The surface this binder covers on NAD nucleotidase from Haemophilus is made mostly of loops, with a few helical residues and a little strand. It mixes aromatic rings, prolines and glycines with scattered charged side chains. The binder is a helical miniprotein of 76 residues that meets this surface with its first and third helices.

Target sequence: MVQQNRIPNKAGSNPEGSIATRFIAETMYNELKTVDLTIQNAGGVRADILPGNVTFNDAYTFLPFGNTLYTYKMEGSLVKQVLEDAMQFALVDGSTGAFPYGAGIRYEANETPNAEGKRLVSVEVLNKQTQQWEPIDDNKRYLVGTNAYVAGGKDGYKTFGKLFNDPKYEGVDTYLPDAESFIKFMKKHPHFEAYTSSNVKFNASTDALPKK

Starting binder sequence: MPLSFDEMNQKIVDAFDRFRESRDDIEKVKEALQEFKDAREELERDKDHYTPDEYDFLEFHVNHHIKVVEKHLAAQ

This is the structural model for those sequences.
């Protein structure tokens, strides 16, 4: 089944968007044990992932692109800009495949930007030691995992693209395939229950009619 | 007949899987590298068959995998 639920609350329905994309971000988060958070674009996940129906053959149906996992060390302010760039591309400038989901991170955003052009209301990072969500710190450097495609700035992830060749951000291609991280996760968690949340709260415009 | 986006992507993925499965067998690694290079040439020849976004995606991944395999071979 082709993935159809990329953006939360699009047209006033589907409040969670792509829980499947969050799940892929969670498998990356589990594989990359030292990262503080992961970010996954929705278009990198090509089918819905349903509990109880997942097989190892399904990994390559969901993740058919041979993408590898990539890490950056980057400030929280830049993480926020990555999310802003991805939402702008998904909603306005490009395709819904850019819409961002994550693990170890959750966020609330408005569909309509504020006066400064920003959609984010809040961004929180999971503190692994306390198991508490805390506001992202703009000045703290986080270890951020993602896929190599968006890490290179593709799919509208232009802030990642600016970091890609800058050694300050300590970019590392792990060469670990995303589908193998999914398979490894499923082998360790054969009775895994699906998430009920995407880690995204998206406040759709009150002007629900199409605007052009 | 040019390959569809999905067919070309599968060609690239299959070559990557062969590389991963055969990392210790230099001759199989060289075969995988040649498969990537052949896919890149075919992709470039058929560029107009793809949308710009499709082409950018395939081009990124095939070039990325060539870099991975060449780095691996250079380390042997």
């Amino acid at each position: 089944m082709v993935q159809q639920n990329r953006i939360p609350n699009k047209a006033g329905s589907n409040p969670e968007g792509s829980i499947a994309t969050r799940f892929i971000a969670e498998t990356m988060y589990n594989e990359l044990k030292t990262v503080d958070l992961t970010i996954q674009n929705a278009g990198g996940v090509r089918a819905d992932i349903l509990p109880g129906n997942v097989t190892f053959n399904d990994a390559y149906t969901f993740l058919p692109f041979g993408n590898t996992l990539y890490t950056y060390k980057m400030e929280g302010s830049l993480v926020k800009q990555v999310l802003e760039d991805a939402m702008q591309f998904a909603l306005v400038d490009g395709s819904t495949g850019a819409f961002p989901y994550g693990a170890g991170i959750r966020y609330e955003a408005n569909e309509t930007p504020n006066a400064e052009g920003k959609r984010l209301v809040s961004v929180e990072v999971l503190n692994k030691q306390t198991q508490q969500w805390e506001p992202i710190d703009d000045n703290k450097r986080y270890l951020v995992g993602t896929n190599a495609y968006v890490a290179g700035g593709k799919d509208g992830y232009k802030t990642f693209g600016k970091l890609f060749n800058d050694p300050k951000y300590e970019g590392v291609d792990t060469y670990l395939p995303d589908a193998e991280s999914f398979i490894k996760f499923m082998k360790k968690h054969p009775h895994f229950e699906a998430y009920t949340s995407s880690n995204v709260k998206f406040n759709a415009s009150t002007d629900a009619l199409p605007k052009k | 007949m040019p390959l569809s986006f999905d067919e070309m992507n599968q060609k690239i993925v299959d070559a990557f899987d062969r590389f991963r499965e055969s990392r210790d067998d230099i001759e199989k690694v060289k075969e995988a590298l040649q498969e990537f290079k052949d896919a890149r040439e075919e992709l470039e020849r058929d560029k107009d068959h793809y949308t710009p976004d499709e082409y950018d995606f395939l081009e990124f991944h095939v070039n990325h995998h060539i870099k991975v395999v060449e780095k691996h071979l250079a380390a042997q």

All structures here are computed, as is the direction of every change in binding, and none has been checked by experiment. Each trial alters the parent sequence, meaning the best design so far, and is compared with it.

What does F5P do near the start of the binder's first helix? Predicted affinity stays about the same, and the parent sequence is kept. Binder F5 only grazes target F65, and proline makes no lasting contact. The binder shifts, losing some packing on target F65 and P177 while gaining other contacts, including a salt bridge from its R23 to target E180. These changes may roughly cancel.

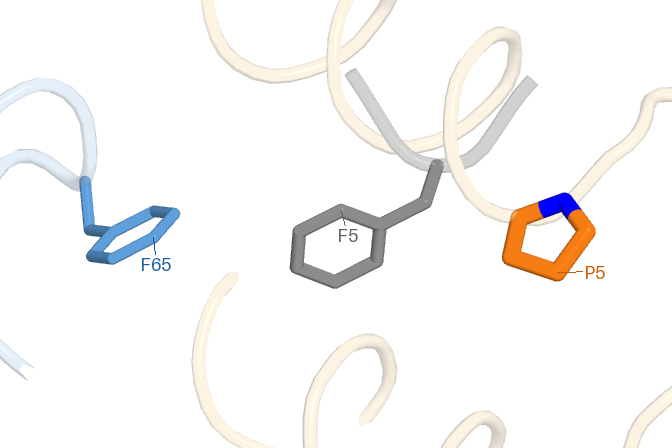
F5P beside target F65, with the old side chain in gray, the new one in orange and the target residue in blue. Each close-up shows one of several predicted models, with close polar atoms joined by dashes; the text goes by what most predictions agree on, which may be fewer bonds.

How does F60E/V68K fare in the third helix? Predicted affinity decreases sharply. In the parent sequence, binder F60 lies against target A148, Y149 and K154, while binder V68 rests on target Y175. Putting charges at these packing sites is plausibly costly, but the variant cannot be placed reliably on the target, so its contacts are unknown.

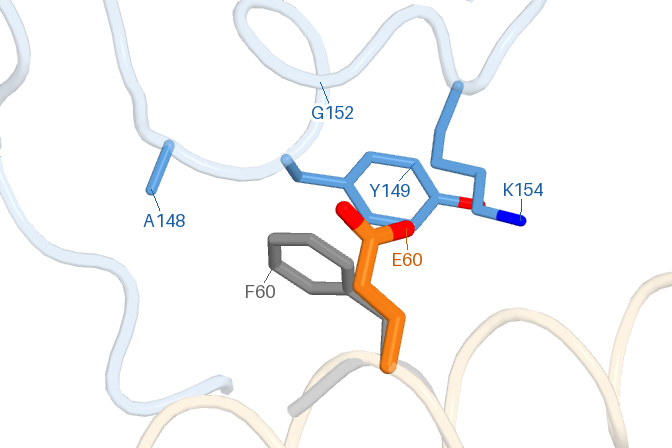
F60E overlaid on the parent's pose, with target A148, Y149, G152 and K154.

And F57E/F60N? This pair decreases predicted affinity. Binder F57 normally sits against target F65 and Y149, so it and binder F60 both bear on the same target tyrosine. Smaller polar side chains would probably cover this aromatic patch poorly, although no dependable pose emerges to show it.

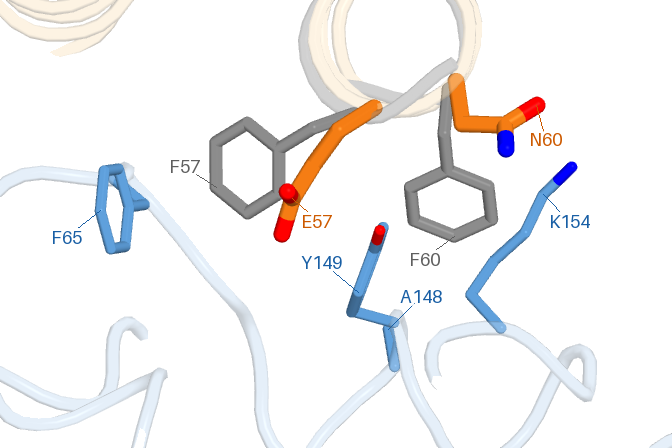
F57E/F60N overlaid on the parent's pose, with target F65, A148, Y149 and K154.

What if the same positions become F57L/F60M? The result is a large decrease in predicted affinity, again with an uncertain binding position. Leucine and methionine are hydrophobic, yet they do no better than the polar pair. The patch around target Y149 may therefore need the size and flat shape of a ring at one or both positions.

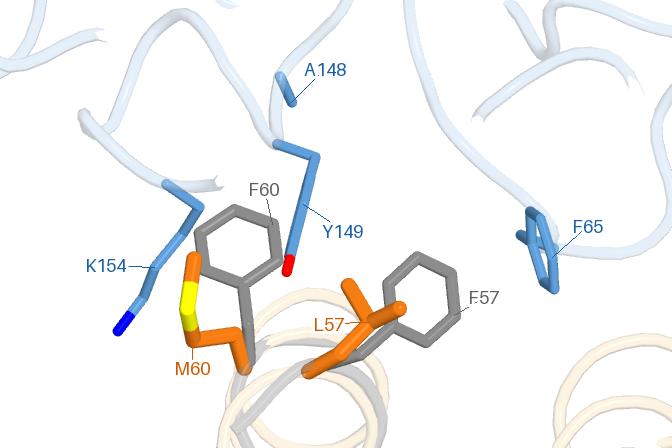
F57L/F60M superimposed on the parent's pose, near target F65, A148, Y149 and K154.

Where does R20Q/F60M lead? Predicted affinity falls steeply. Binder R20 forms a salt bridge with target E180, hydrogen-bonds to target Y60 and lies against target P177. Glutamine lacks arginine's charge and reach, and methionine removes the ring at binder position 60. Either loss could matter, and the modelled complex is too uncertain to say more.

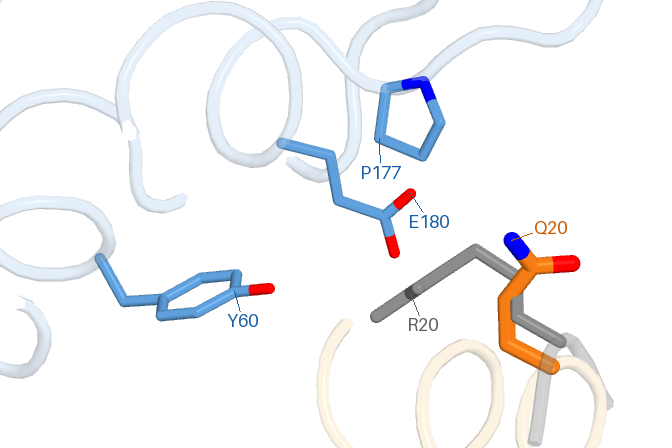
R20Q placed in the parent's pose, with target Y60, P177 and E180.

What comes of replacing two binder histidines with H61Q/H64Y? Predicted affinity increases, and this becomes the parent sequence. Binder H61 leaned on target N67 and Y149, whereas glutamine hydrogen-bonds to target N67 and the backbone of target F65. Binder Y64 keeps the histidine's contact with target A148 and hydrogen bond to D173, and adds packing against target Y70, F164 and D173.

An amide suits the polar groups of a loop, and tyrosine offers a larger ring that can still hydrogen-bond. Both are plausible benefits, but the substitutions arrive together, so neither can claim the gain.

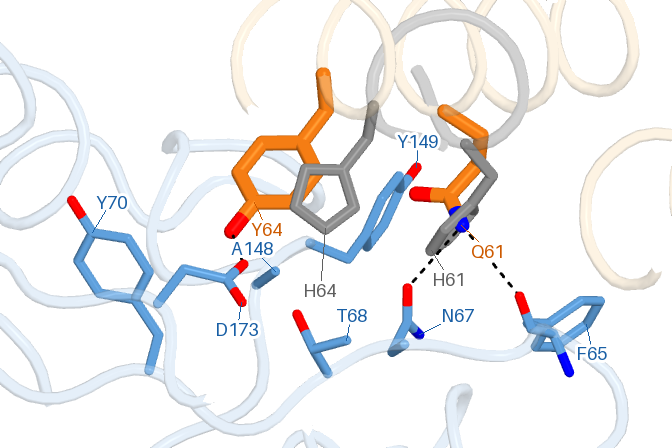
H61Q/H64Y among target F65, N67, T68, Y70, A148, Y149 and D173.

Does V13I, in the first helix, make a difference? It increases predicted affinity and is carried forward. Valine only brushes target P64, F65 and G66, while isoleucine settles against G66. Glycine leaves the target's backbone accessible, and one extra carbon probably lets the binder reach it. That appears to outweigh the loss of packing between binder N9 and target F65.

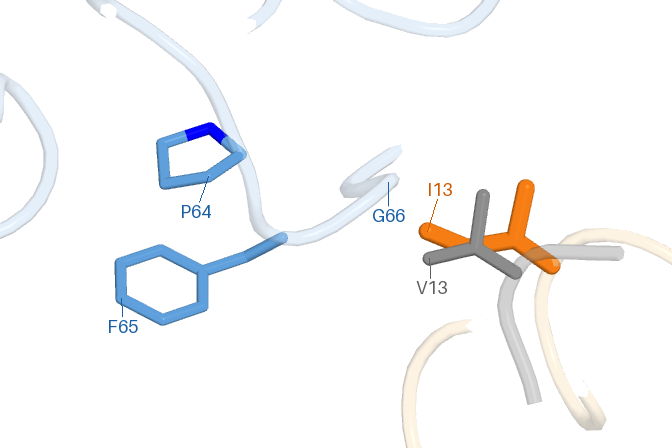
V13I next to target P64, F65 and G66.

What about E21A/R23L, where the first helix runs into a loop? Predicted affinity rises, and both substitutions join the parent sequence. Binder position 21 has no persistent target contact before or after, and leucine at 23 rests on target Y175 just as arginine did. A nonpolar side chain may suit that ring better, but the contacts do not explain the gain.

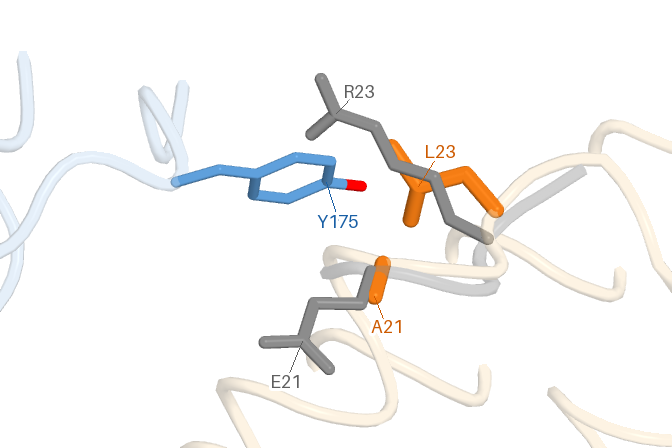
E21A/R23L shown with target Y175.

How does the design respond to L23V/F57V? Predicted affinity decreases greatly. The shorter valine at binder position 23 loses touch with target Y175. Valine at 57 still meets target F65 and Y149, though it offers less surface than phenylalanine, and binder F60 loses its contact with target G152. Thinner packing at either site could be responsible.

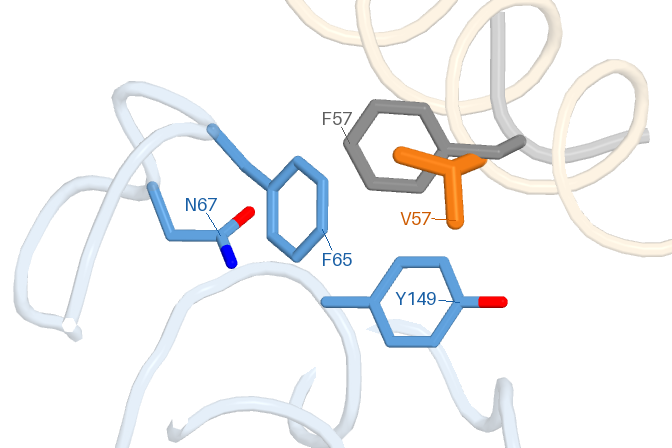
F57V facing target F65, N67 and Y149.

What is the effect of F60Q/K67Y? There is a large drop in predicted affinity. In the parent sequence, binder F60 covers target A148, Y149, G152 and K154, while binder K67 lies on target F164 and hydrogen-bonds to N165. The variant has no trustworthy pose. The outcome fits the earlier replacements of binder F60, though losing the lysine may also contribute.

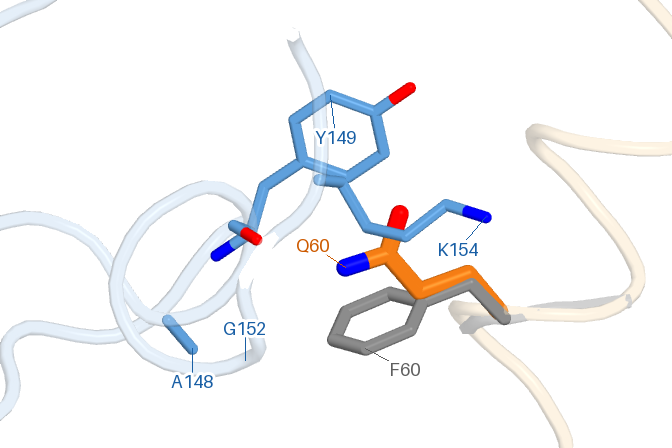
F60Q overlaid on the parent's pose, with target A148, Y149, G152 and K154.

What happens with L23I/Y64H, which returns binder position 64 to its original residue? Predicted affinity is essentially unchanged, so the parent sequence stands. Isoleucine keeps the contact with target Y175. Histidine gives up packing on target Y70, A148 and D173, but it retains the hydrogen bond to D173 and still touches target F164, which binder F60 now reaches too. Tyrosine thus seems dispensable in this setting, a reason not to credit it alone for the gain from H61Q/H64Y.

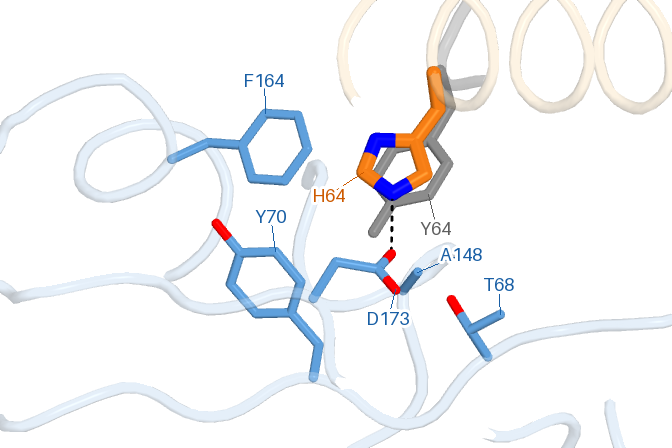
Y64H amid target T68, Y70, A148, F164 and D173.

What does F57V do by itself? It sharply decreases predicted affinity. Phenylalanine spans target F65 and Y149, whereas valine here reaches only F65. With no accompanying substitution, the loss can be assigned to binder position 57. Valine touched both rings in L23V/F57V and that design also fared badly, so the breadth of the packing probably matters more than simply making contact.

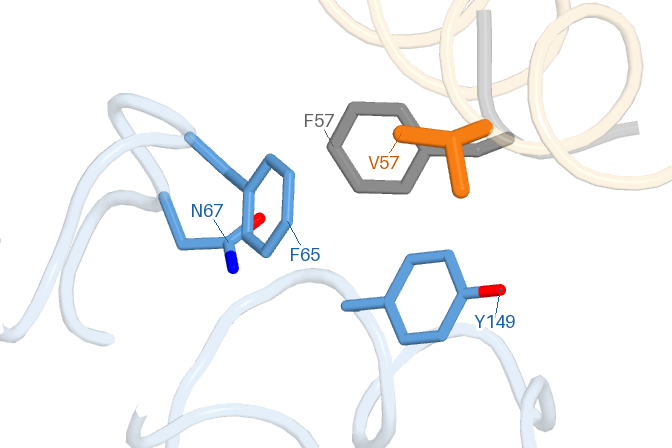
F57V with target F65, N67 and Y149.

How does R20Q/V68A turn out? Predicted affinity is much lower. In the parent sequence, binder R20 lies across target Y175 and P177 and pairs with E180, while binder V68 touches target D173 and Y175. The substitutions remove a charge and shorten two side chains around Y175, which may loosen this region. The variant's placement is too doubtful to confirm that.

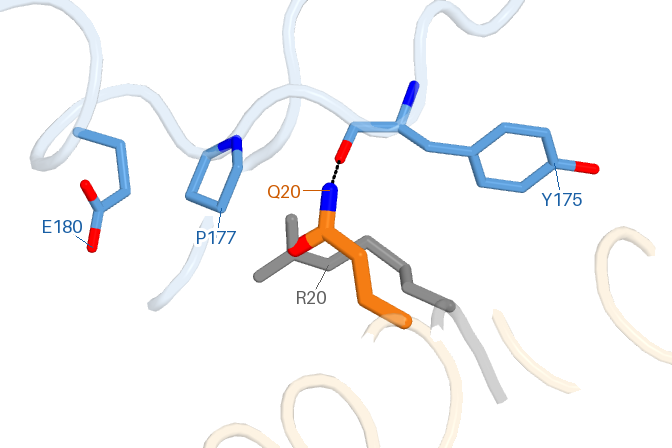
R20Q superimposed on the parent's pose, near target Y175, P177 and E180.

What follows from S22V/H65K? Predicted affinity increases, making this the new parent sequence. Neither serine nor valine at binder position 22 holds a contact with the target. Binder H65 has no stable contact by this stage either, and lysine only skims target G66. So light a touch does not account for the improvement, and either substitution could be its source.

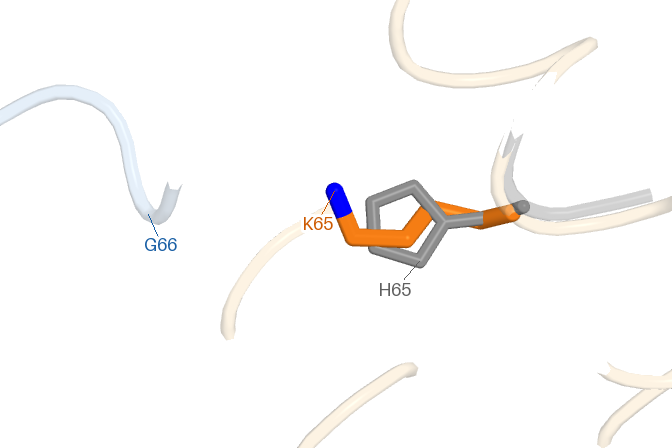
H65K beside target G66.

And if the third helix carries F57L/Y64I? A large decrease in predicted affinity follows. Leucine at 57 keeps target F65 but loses Y149. Isoleucine at 64 retains only target F164 and has no polar group in its side chain to bond with D173. Binder I13 also loses contact with target F65, and binder R20 loses a hydrogen bond to the backbone of target Y175, suggesting that the disturbance spreads to the first helix.

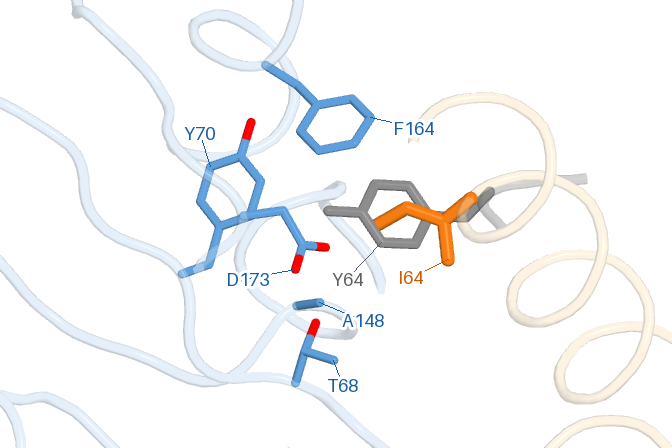
Y64I among target T68, Y70, A148, F164 and D173.

Does I12F change anything? Predicted affinity holds about level, and the substitution is not kept. Neither side chain engages the target steadily. Although it is next to binder I13 in sequence, position 12 apparently gives a larger side chain nothing on the target to work with.

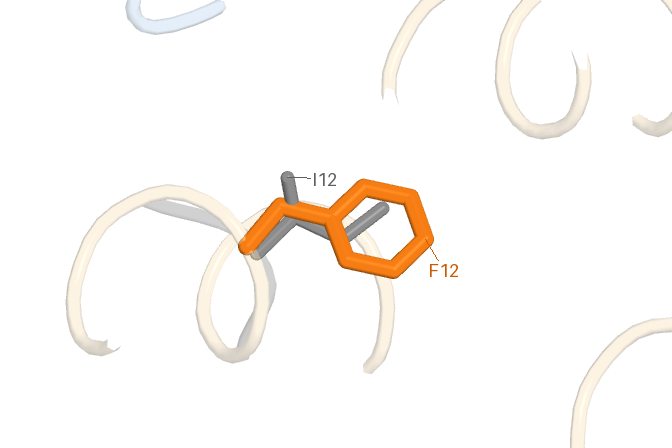
I12F, with no target residue near enough to be drawn.

What does L23Y/F60A bring? Predicted affinity decreases by a wide margin. Tyrosine at binder position 23 still meets target Y175. Alanine at 60, however, loses the patch formed by target A148, Y149, G152 and K154, and touches target Y60 instead as the binder adopts a different pose. The missing phenylalanine is the likelier cause, though this pair does not isolate it.

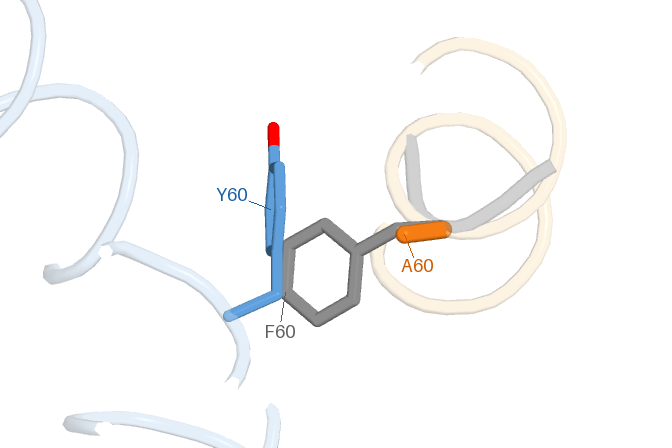
F60A near target Y60, with the parent binder overlaid on the new pose.

The best design overall is the one reached with S22V/H65K. It carries V13I/E21A/S22V/R23L/H61Q/H64Y/H65K, its predicted affinity is far higher than that of the starting binder, and its interface is modelled with confidence.

Final binder sequence: MPLSFDEMNQKIIDAFDRFRAVLDDIEKVKEALQEFKDAREELERDKDHYTPDEYDFLEFQVNYKIKVVEKHLAAQ

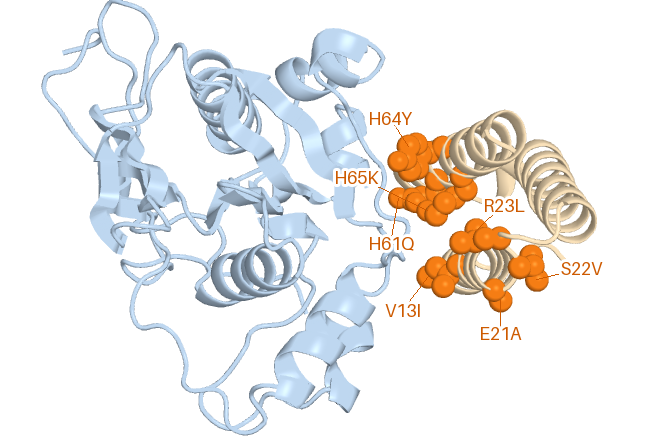
The whole final complex, with the target in pale blue, the binder in pale orange and the side chains that differ from the start as orange spheres.

Against this target, the predictions favor phenylalanines at binder positions 57 and 60, the first spanning target F65 and Y149 and the second covering target A148, Y149, G152 and K154. The evidence is most direct for position 57. Every replacement at 60 also comes with lower predicted affinity, but always alongside another substitution.

Around that core, they favor isoleucine at binder position 13 to reach target G66. Glutamine at binder position 61, bonding to target N67, works in combination with a ring at binder position 64 that can touch target F164 and hydrogen-bond to D173, for which tyrosine or histidine appears to serve. Target Y175 is surrounded by binder F16, F19, L23 and V68, with binder R20 alongside forming the salt bridge to target E180. Binder A21, V22 and K65 belong to the best design, but have no clear role at the interface.

The predictions argue against trading either core phenylalanine for a polar, charged or aliphatic side chain. Less certainly, since those substitutions come only in pairs, they also argue against removing the arginine at binder position 20 or shrinking the side chains that enclose target Y175.